Nanobody variants against a gammaproteobacterial GST C-terminal domain-containing protein

Target sequence: MVDGELVVTESAAIINYLASKVADRQLKPVDGTPLRAKYDEMCFFLLCELEQPLWTAAKHKFALAEEYRVPEILTKTVAHEFHRAQTALLLLLEKRQFAVGDSFTMADIILTHTINWAQKFEFDVEEKLLKYRDRTIERPAYARAQQKIAASS

Starting nanobody sequence: QVQLVESGGGLVQAGGSLKVSCAASGRTISGYSMAWFRQAPGKEREFVSGILILGNTHYADSVKGRFTISRDNTKNTVSLQMDSLKPEDTAVYYCAALNVLFIFKGEPKLYDYWGQGTQVTVSS

The two are predicted to dock like this:
Amino acid sequence: MVDGELVVTESAAIINYLASKVADRQLKPVDGTPLRAKYDEMCFFLLCELEQPLWTAAKHKFALAEEYRVPEILTKTVAHEFHRAQTALLLLLEKRQFAVGDSFTMADIILTHTINWAQKFEFDVEEKLLKYRDRTIERPAYARAQQKIAASS
Amino acid sequence: QVQLVESGGGLVQAGGSLKVSCAASGRTISGYSMAWFRQAPGKEREFVSGILILGNTHYADSVKGRFTISRDNTKNTVSLQMDSLKPEDTAVYYCAALNVLFIFKGEPKLYDYWGQGTQVTVSS
Repeated sequence: MVDGELVVTESAAIINYLASKVADRQLKPVDGTPLRAKYDEMCFFLLCELEQPLWTAAKHKFALAEEYRVPEILTKTVAHEFHRAQTALLLLLEKRQFAVGDSFTMADIILTHTINWAQKFEFDVEEKLLKYRDRTIERPAYARAQQKIAASS
Repeated sequence: QVQLVESGGGLVQAGGSLKVSCAASGRTISGYSMAWFRQAPGKEREFVSGILILGNTHYADSVKGRFTISRDNTKNTVSLQMDSLKPEDTAVYYCAALNVLFIFKGEPKLYDYWGQGTQVTVSS
């Protein structure tokens, strides 16, 4: 029997672990620096504020047993919280081209993943975030990071 | 703009083994979570196995212990080694790619790219 199960991993934790394992400071800032503090802040924001509404949506779309689903929240609470999270994210991003600082990090991979996820669930995504995602996936650094992560596993 | 092409299907006797492969072109698969689905005549397409961007693997209960998914980023391929085949494994096997860090078992429509399929037939 096939149910609507979502296969889930702790993507941010795994990605941060792999970035540390390959010793690539461009993917994860060196500990004890101000840039590392901003990187950690962004990663926690992405996991706790931006992804959380999408996990709730997955639960009510297919991951919970049908008797526990409340699909009406998808256009109410969930949509509202995702919109608020995007507004907060845009403030954190200011006018930067990268999620953190002036260079590509694993935070850009996490954010790109989350934007793609939101679109698959048909949530409204701010135009500035869609443009950010489009630029990011075309960067050579994105392709190199994906290859380094795949090679490390 | 990823193109996926499956190969390696065929006829095999029950208890036998077969390996199907999925070759990708256009982009490297290292940026995608990859999955195998299968569809028997008159049935819905069902999840068989998946391999995430980070290398974690997942299997449907019906194939655990018999099937092994692997990825070769050098050849830009994903493979499914199928051992101890049963007549119930007869189906068209499809390769699929997804641009997020995990896979969806029960939601084929969320996958971005699909191959054309390869037929696997297991005779009794």

The site on this GST C-terminal domain-containing protein combined a loop near its N-terminus with neighboring helices. The binder's CDR3 paired backbones with target E5 and V7 and lay against H113, N116, W117 and K120, while CDR2 reached T9, I149 and S153. Numbering is sequential along each chain. All structures were computed, and every statement about binding is a prediction from a modeled interface, not a measurement.

Each variant was compared with the incumbent, the best design up to that point. All replacements were in the binder.

L110F in CDR3 gave a large predicted loss. The leucine's backbone had hydrogen-bonded to target K120. The variant could not be docked reliably, so any crowding by the ring remained conjecture.

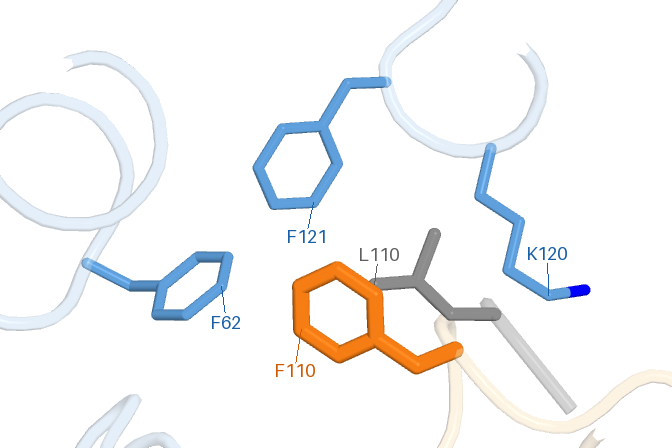
L110F, laid onto the earlier pose near target F62, K120 and F121, with the old side chain gray, the new one orange and target residues blue. Each close-up shows one of several predicted models, with close polar atoms joined by dashes; some don't hold up in repeat predictions, and the text doesn't count them.

I29S+G31I+I53L, spanning CDR1 and CDR2, produced a predicted gain and became the incumbent. Binder I29 had lacked a steady contact, whereas serine sat against target Y142 and A143 with a backbone hydrogen bond to Q146. Position 31 only grazed Q146 before and after. Position 53 went from brushing Q146 and A150 to packing against I149 and A150. The unchanged binder Y32 also engaged H113, Y142 and Q146. CDR1 appeared to have settled onto the helices, though no single replacement could be credited.

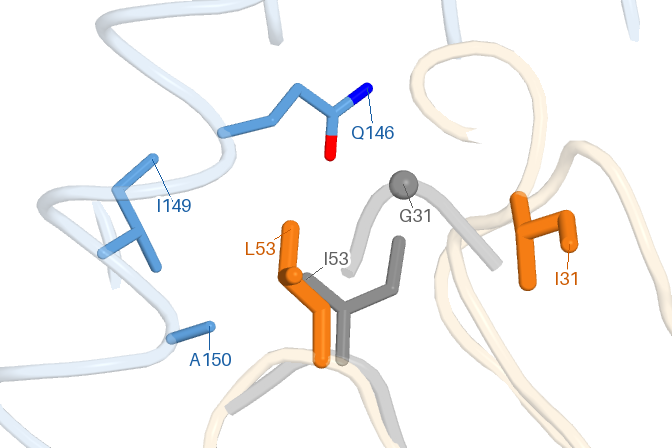
I53L and G31I with target Q146, I149 and A150.

V100T in CDR3 brought a large predicted loss. Valine had nestled against target N116, W117 and K120, and the variant had no dependable pose. Threonine has nearly the same shape, which suggested that a hydroxyl was poorly tolerated in place of a methyl.

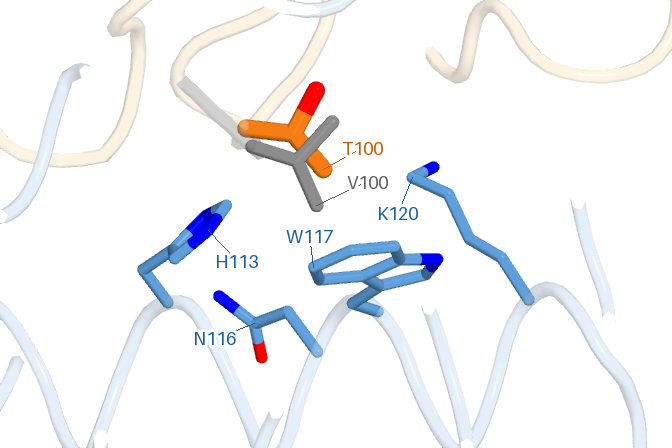
V100T, laid onto the earlier pose beside target H113, N116, W117 and K120.

K105L, also in CDR3, led to a large predicted loss and an uncertain placement. Lysine had paired its backbone with target E5 and leaned on E5 and V7. Leucine could in principle keep that pairing, so the lysine's reach or its charge near the glutamate may have mattered.

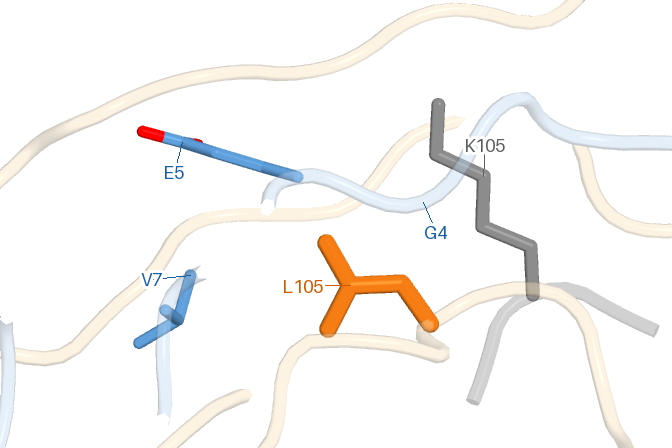
K105L near target G4, E5 and V7.

With V100A, the predicted loss was large, and again no credible complex emerged. Alanine presumably left too little side chain to fill the space against target N116, W117 and K120.

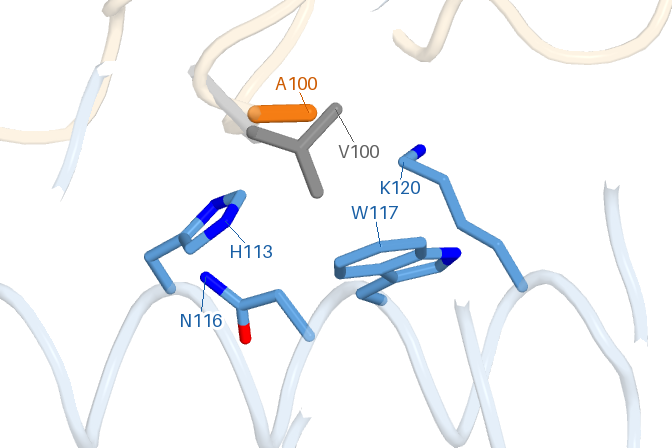
V100A, laid onto the earlier pose next to target H113, N116, W117 and K120.

L54F+L110F left predicted binding about level, and the incumbent stayed. In CDR2, L54 had come to rest on target I14, I15 and L18, and phenylalanine exchanged I14 for I149. F110 kept the backbone bond to K120 but packed against K120 and F121 instead of F62. A ring at 110 could therefore be accommodated in this setting, although the two effects might have offset each other.

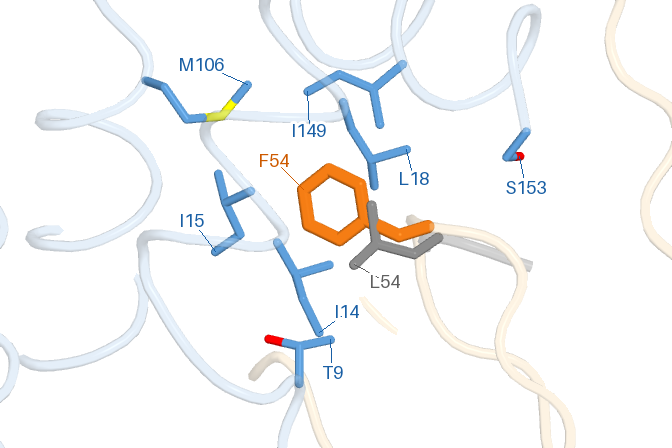
L54F among target T9, I14, I15, L18, M106, I149 and S153.

L54V made no appreciable predicted difference and was not kept. Valine gave up target I14 and I15, retained L18 and picked up Y17. This greasy patch seemed to accept hydrophobic side chains of several sizes.

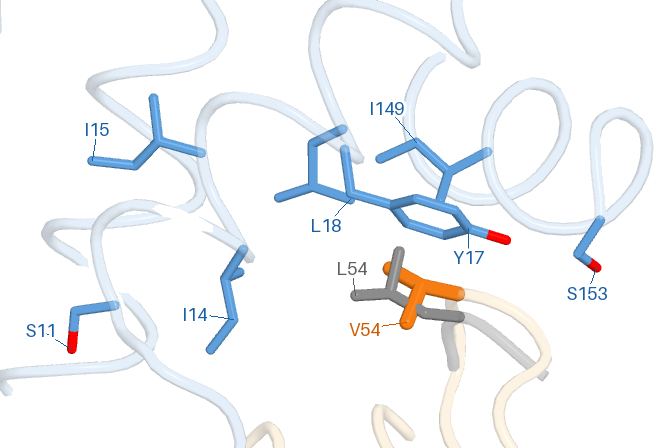
L54V with target S11, I14, I15, Y17, L18, I149 and S153.

L101P in CDR3 caused a large predicted loss, with no trustworthy pose. Leucine had touched target S11 and H113 and made a backbone hydrogen bond to H113. Proline lacks an amide hydrogen and restricts the backbone, either of which could have disrupted this arrangement.

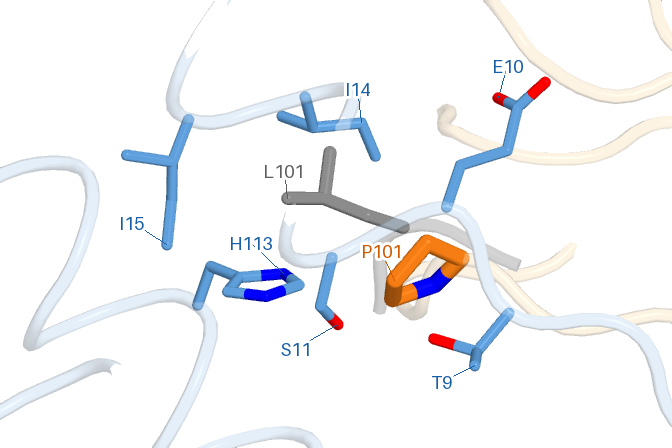
L101P near target T9, E10, S11, I14, I15 and H113.

S29L in CDR1 resulted in a predicted loss. The serine's contacts with target Y142, A143 and Q146 disappeared, and leucine found no steady partner. Binder Y32 also let go of H113, Y142 and Q146, despite new contacts from I31 and L53. Like the original isoleucine, leucine was probably too bulky for CDR1 to lie close to the helix.

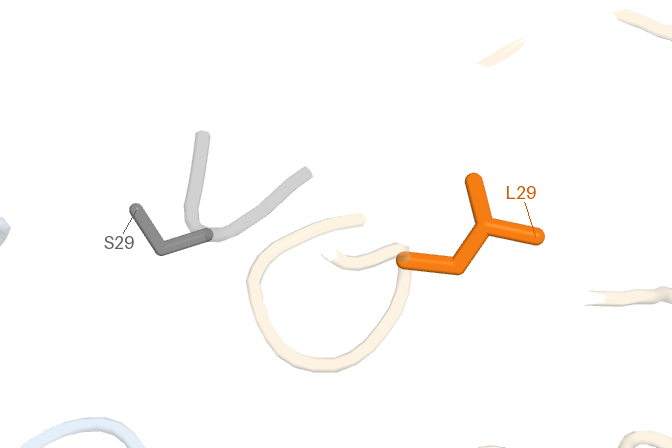
S29L, with the old binder laid onto the new pose and no target residue near enough to draw.

Y32F+L54F yielded a predicted gain and took over as incumbent. In CDR1, F32 preserved the tyrosine's packing against target H113, Y142 and Q146 without its hydrogen bond to Y142. F54 kept I15 and L18, left I14 and added E10 and I149. The hydroxyl at 32 thus looked dispensable, and the larger ring at 54 bridged separate helices, but neither replacement was tested alone.

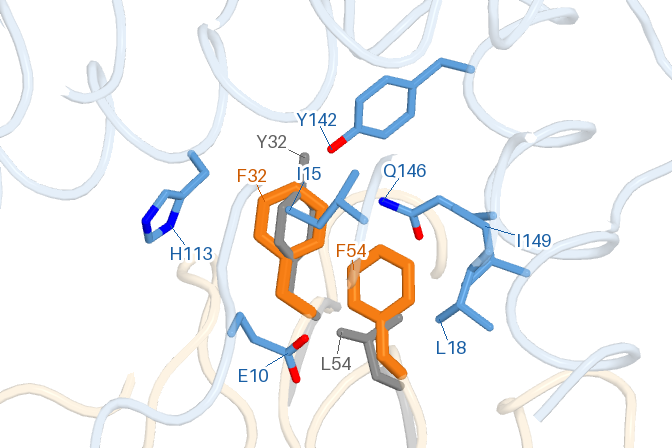
L54F and Y32F with target E10, I15, L18, H113, Y142, Q146 and I149.

S29L+N56G came out as a predicted loss, and the pose shifted. Leucine again forfeited the serine's hold on target Y142, A143 and Q146, while glycine in CDR2 gave up the asparagine's contact with T9. Binder F32 lost its packing too, and new contacts from S30, I31 and L53 apparently did not compensate. The pattern echoed S29L alone, leaving the share of N56G unclear.

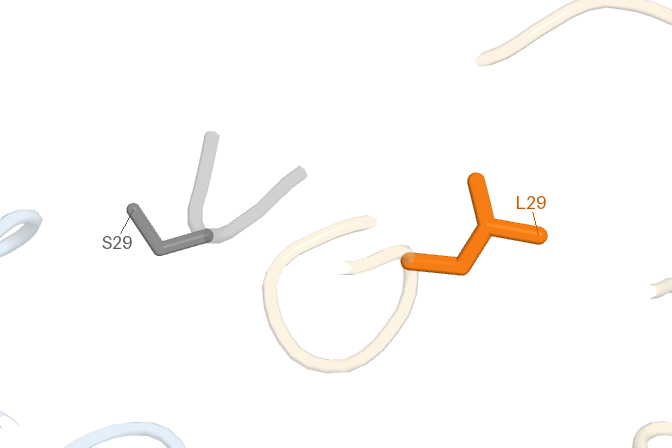
S29L, shown by laying the old binder onto the new pose, with no target residue within drawing range.

For L53T in CDR2, the outcome was a predicted loss. Leucine had packed against target I149, whereas threonine merely skimmed Q146, I149, A150 and S153. The shorter, more polar side chain likely covered this helix face less well.

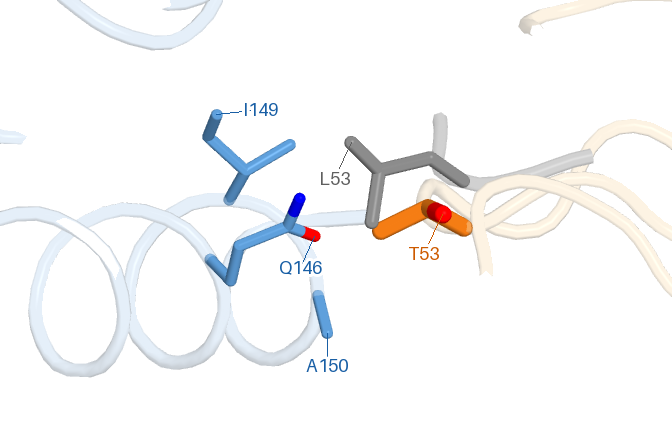
L53T beside target Q146, I149 and A150.

F102I in CDR3 delivered a predicted gain and was carried forward. Phenylalanine had touched target L6, V8, H113 and W117, and isoleucine kept only the last two. Binder K105 also lost its backbone pairing with E5. These reduced contacts did not explain the gain, though a smaller side chain may have eased the fit beside the target loop.

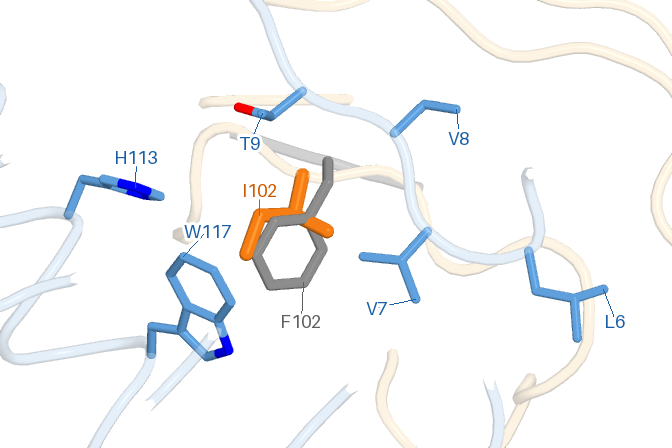
F102I among target L6, V7, V8, T9, H113 and W117.

F32Y+L53I+E107G registered a large predicted loss. Y32 regained the hydrogen bond to target Y142 but stopped packing against Q146, and I53 kept Q146 but lost I149. In CDR3, E107 had rested on F62, whereas glycine only brushed E5. Binder F104 also left F62, and L110 no longer packed against K120. Several parts of the interface loosened together, so the cost could not be assigned to one replacement.

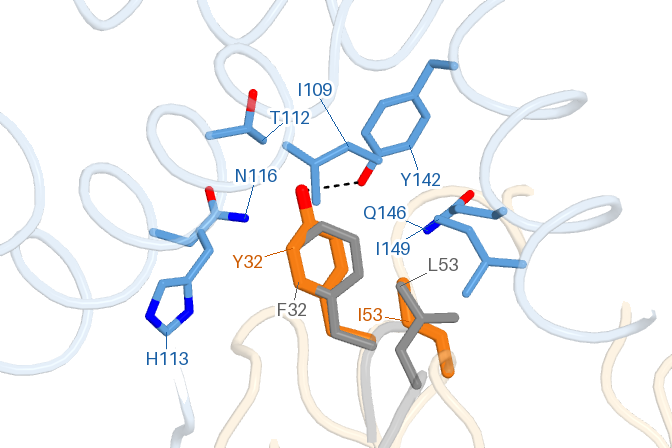
F32Y and L53I with target I109, T112, H113, N116, Y142, Q146 and I149.

L101K+G106R, both in CDR3, incurred a large predicted loss and could not be placed with confidence. L101 had lain against target H113, with backbone bonds to T9 and H113, while G106 had barely reached L6. Burying a charge at 101 or losing glycine's flexibility at 106 could each have been responsible.

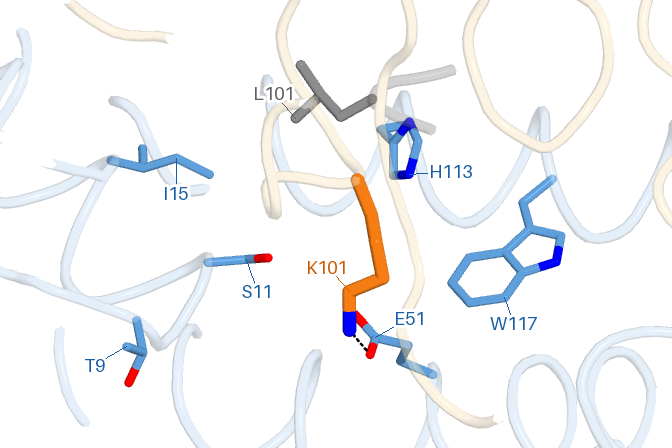
L101K near target T9, S11, I15, E51, H113 and W117.

V100T, now on the incumbent carrying I102, showed a large predicted loss. This time a pose was obtained, in which threonine retained target N116 and W117 but lost K120. Farther away, binder F32 lost Q146 and L53 lost I149, although some new contacts formed. Together with the earlier variants, this suggested that position 100 needed both valine's bulk and its nonpolar surface.

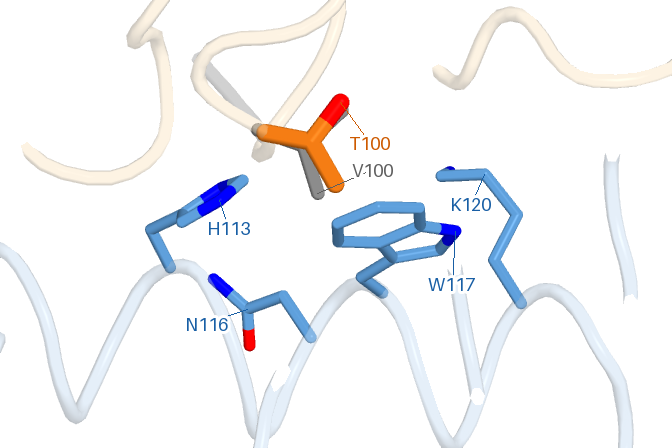
V100T with target H113, N116, W117 and K120.

E107P in CDR3 meant a large predicted loss. Glutamate had packed against target F62, and proline made no lasting contact. Removing that packing, perhaps along with stiffening the loop, was a plausible cause.

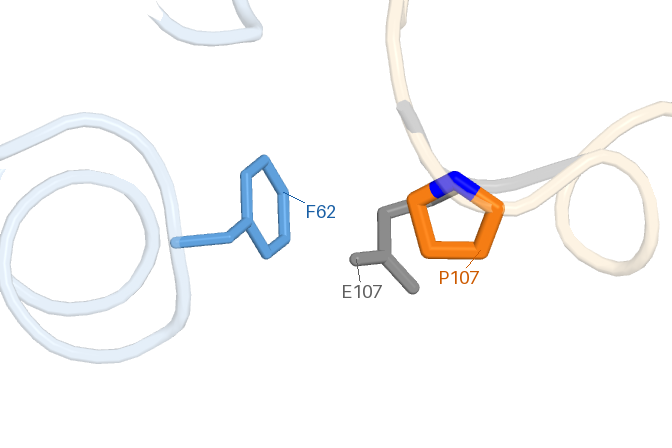
E107P beside target F62.

The best design overall carried I29S+G31I+Y32F+I53L+L54F+F102I. It represented a large predicted gain over the start, with a confidently modeled interface.

Final nanobody sequence: QVQLVESGGGLVQAGGSLKVSCAASGRTSSIFSMAWFRQAPGKEREFVSGILLFGNTHYADSVKGRFTISRDNTKNTVSLQMDSLKPEDTAVYYCAALNVLIIFKGEPKLYDYWGQGTQVTVSS

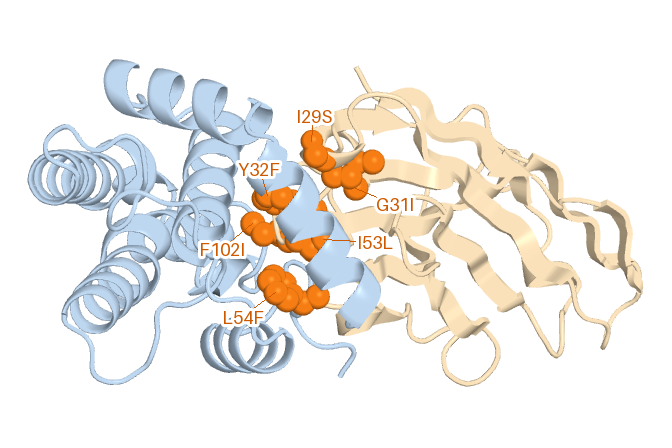
The whole final complex, with the target pale blue, the binder pale orange and side chains that differ from the start as orange spheres.

The predictions favored a binder whose CDR3 held both the target loop and the helix bearing H113 to K120. Valine suited binder position 100, against target N116, W117 and K120. Leucine suited 101 at H113, and isoleucine was preferred to phenylalanine at 102. In the final model, binder I103 and K105 paired backbones with target V8 and L6, one residue along from their starting partners. Binder F104, E107 and L110 covered target F62, and D112 formed a salt bridge with K120.

On the neighboring helices, the predictions favored a small serine at binder position 29 against target Y142 and A143, and leucine at 53 against I149. The best design also had an aromatic ring at 32, between H113, Y142 and Q146, and a hydrophobic residue at 54, over I15 and L18, where size seemed less critical. The models argued against bulky aliphatic residues at 29, threonine at 53, threonine or alanine at 100, leucine at 105, and proline at 101 or 107.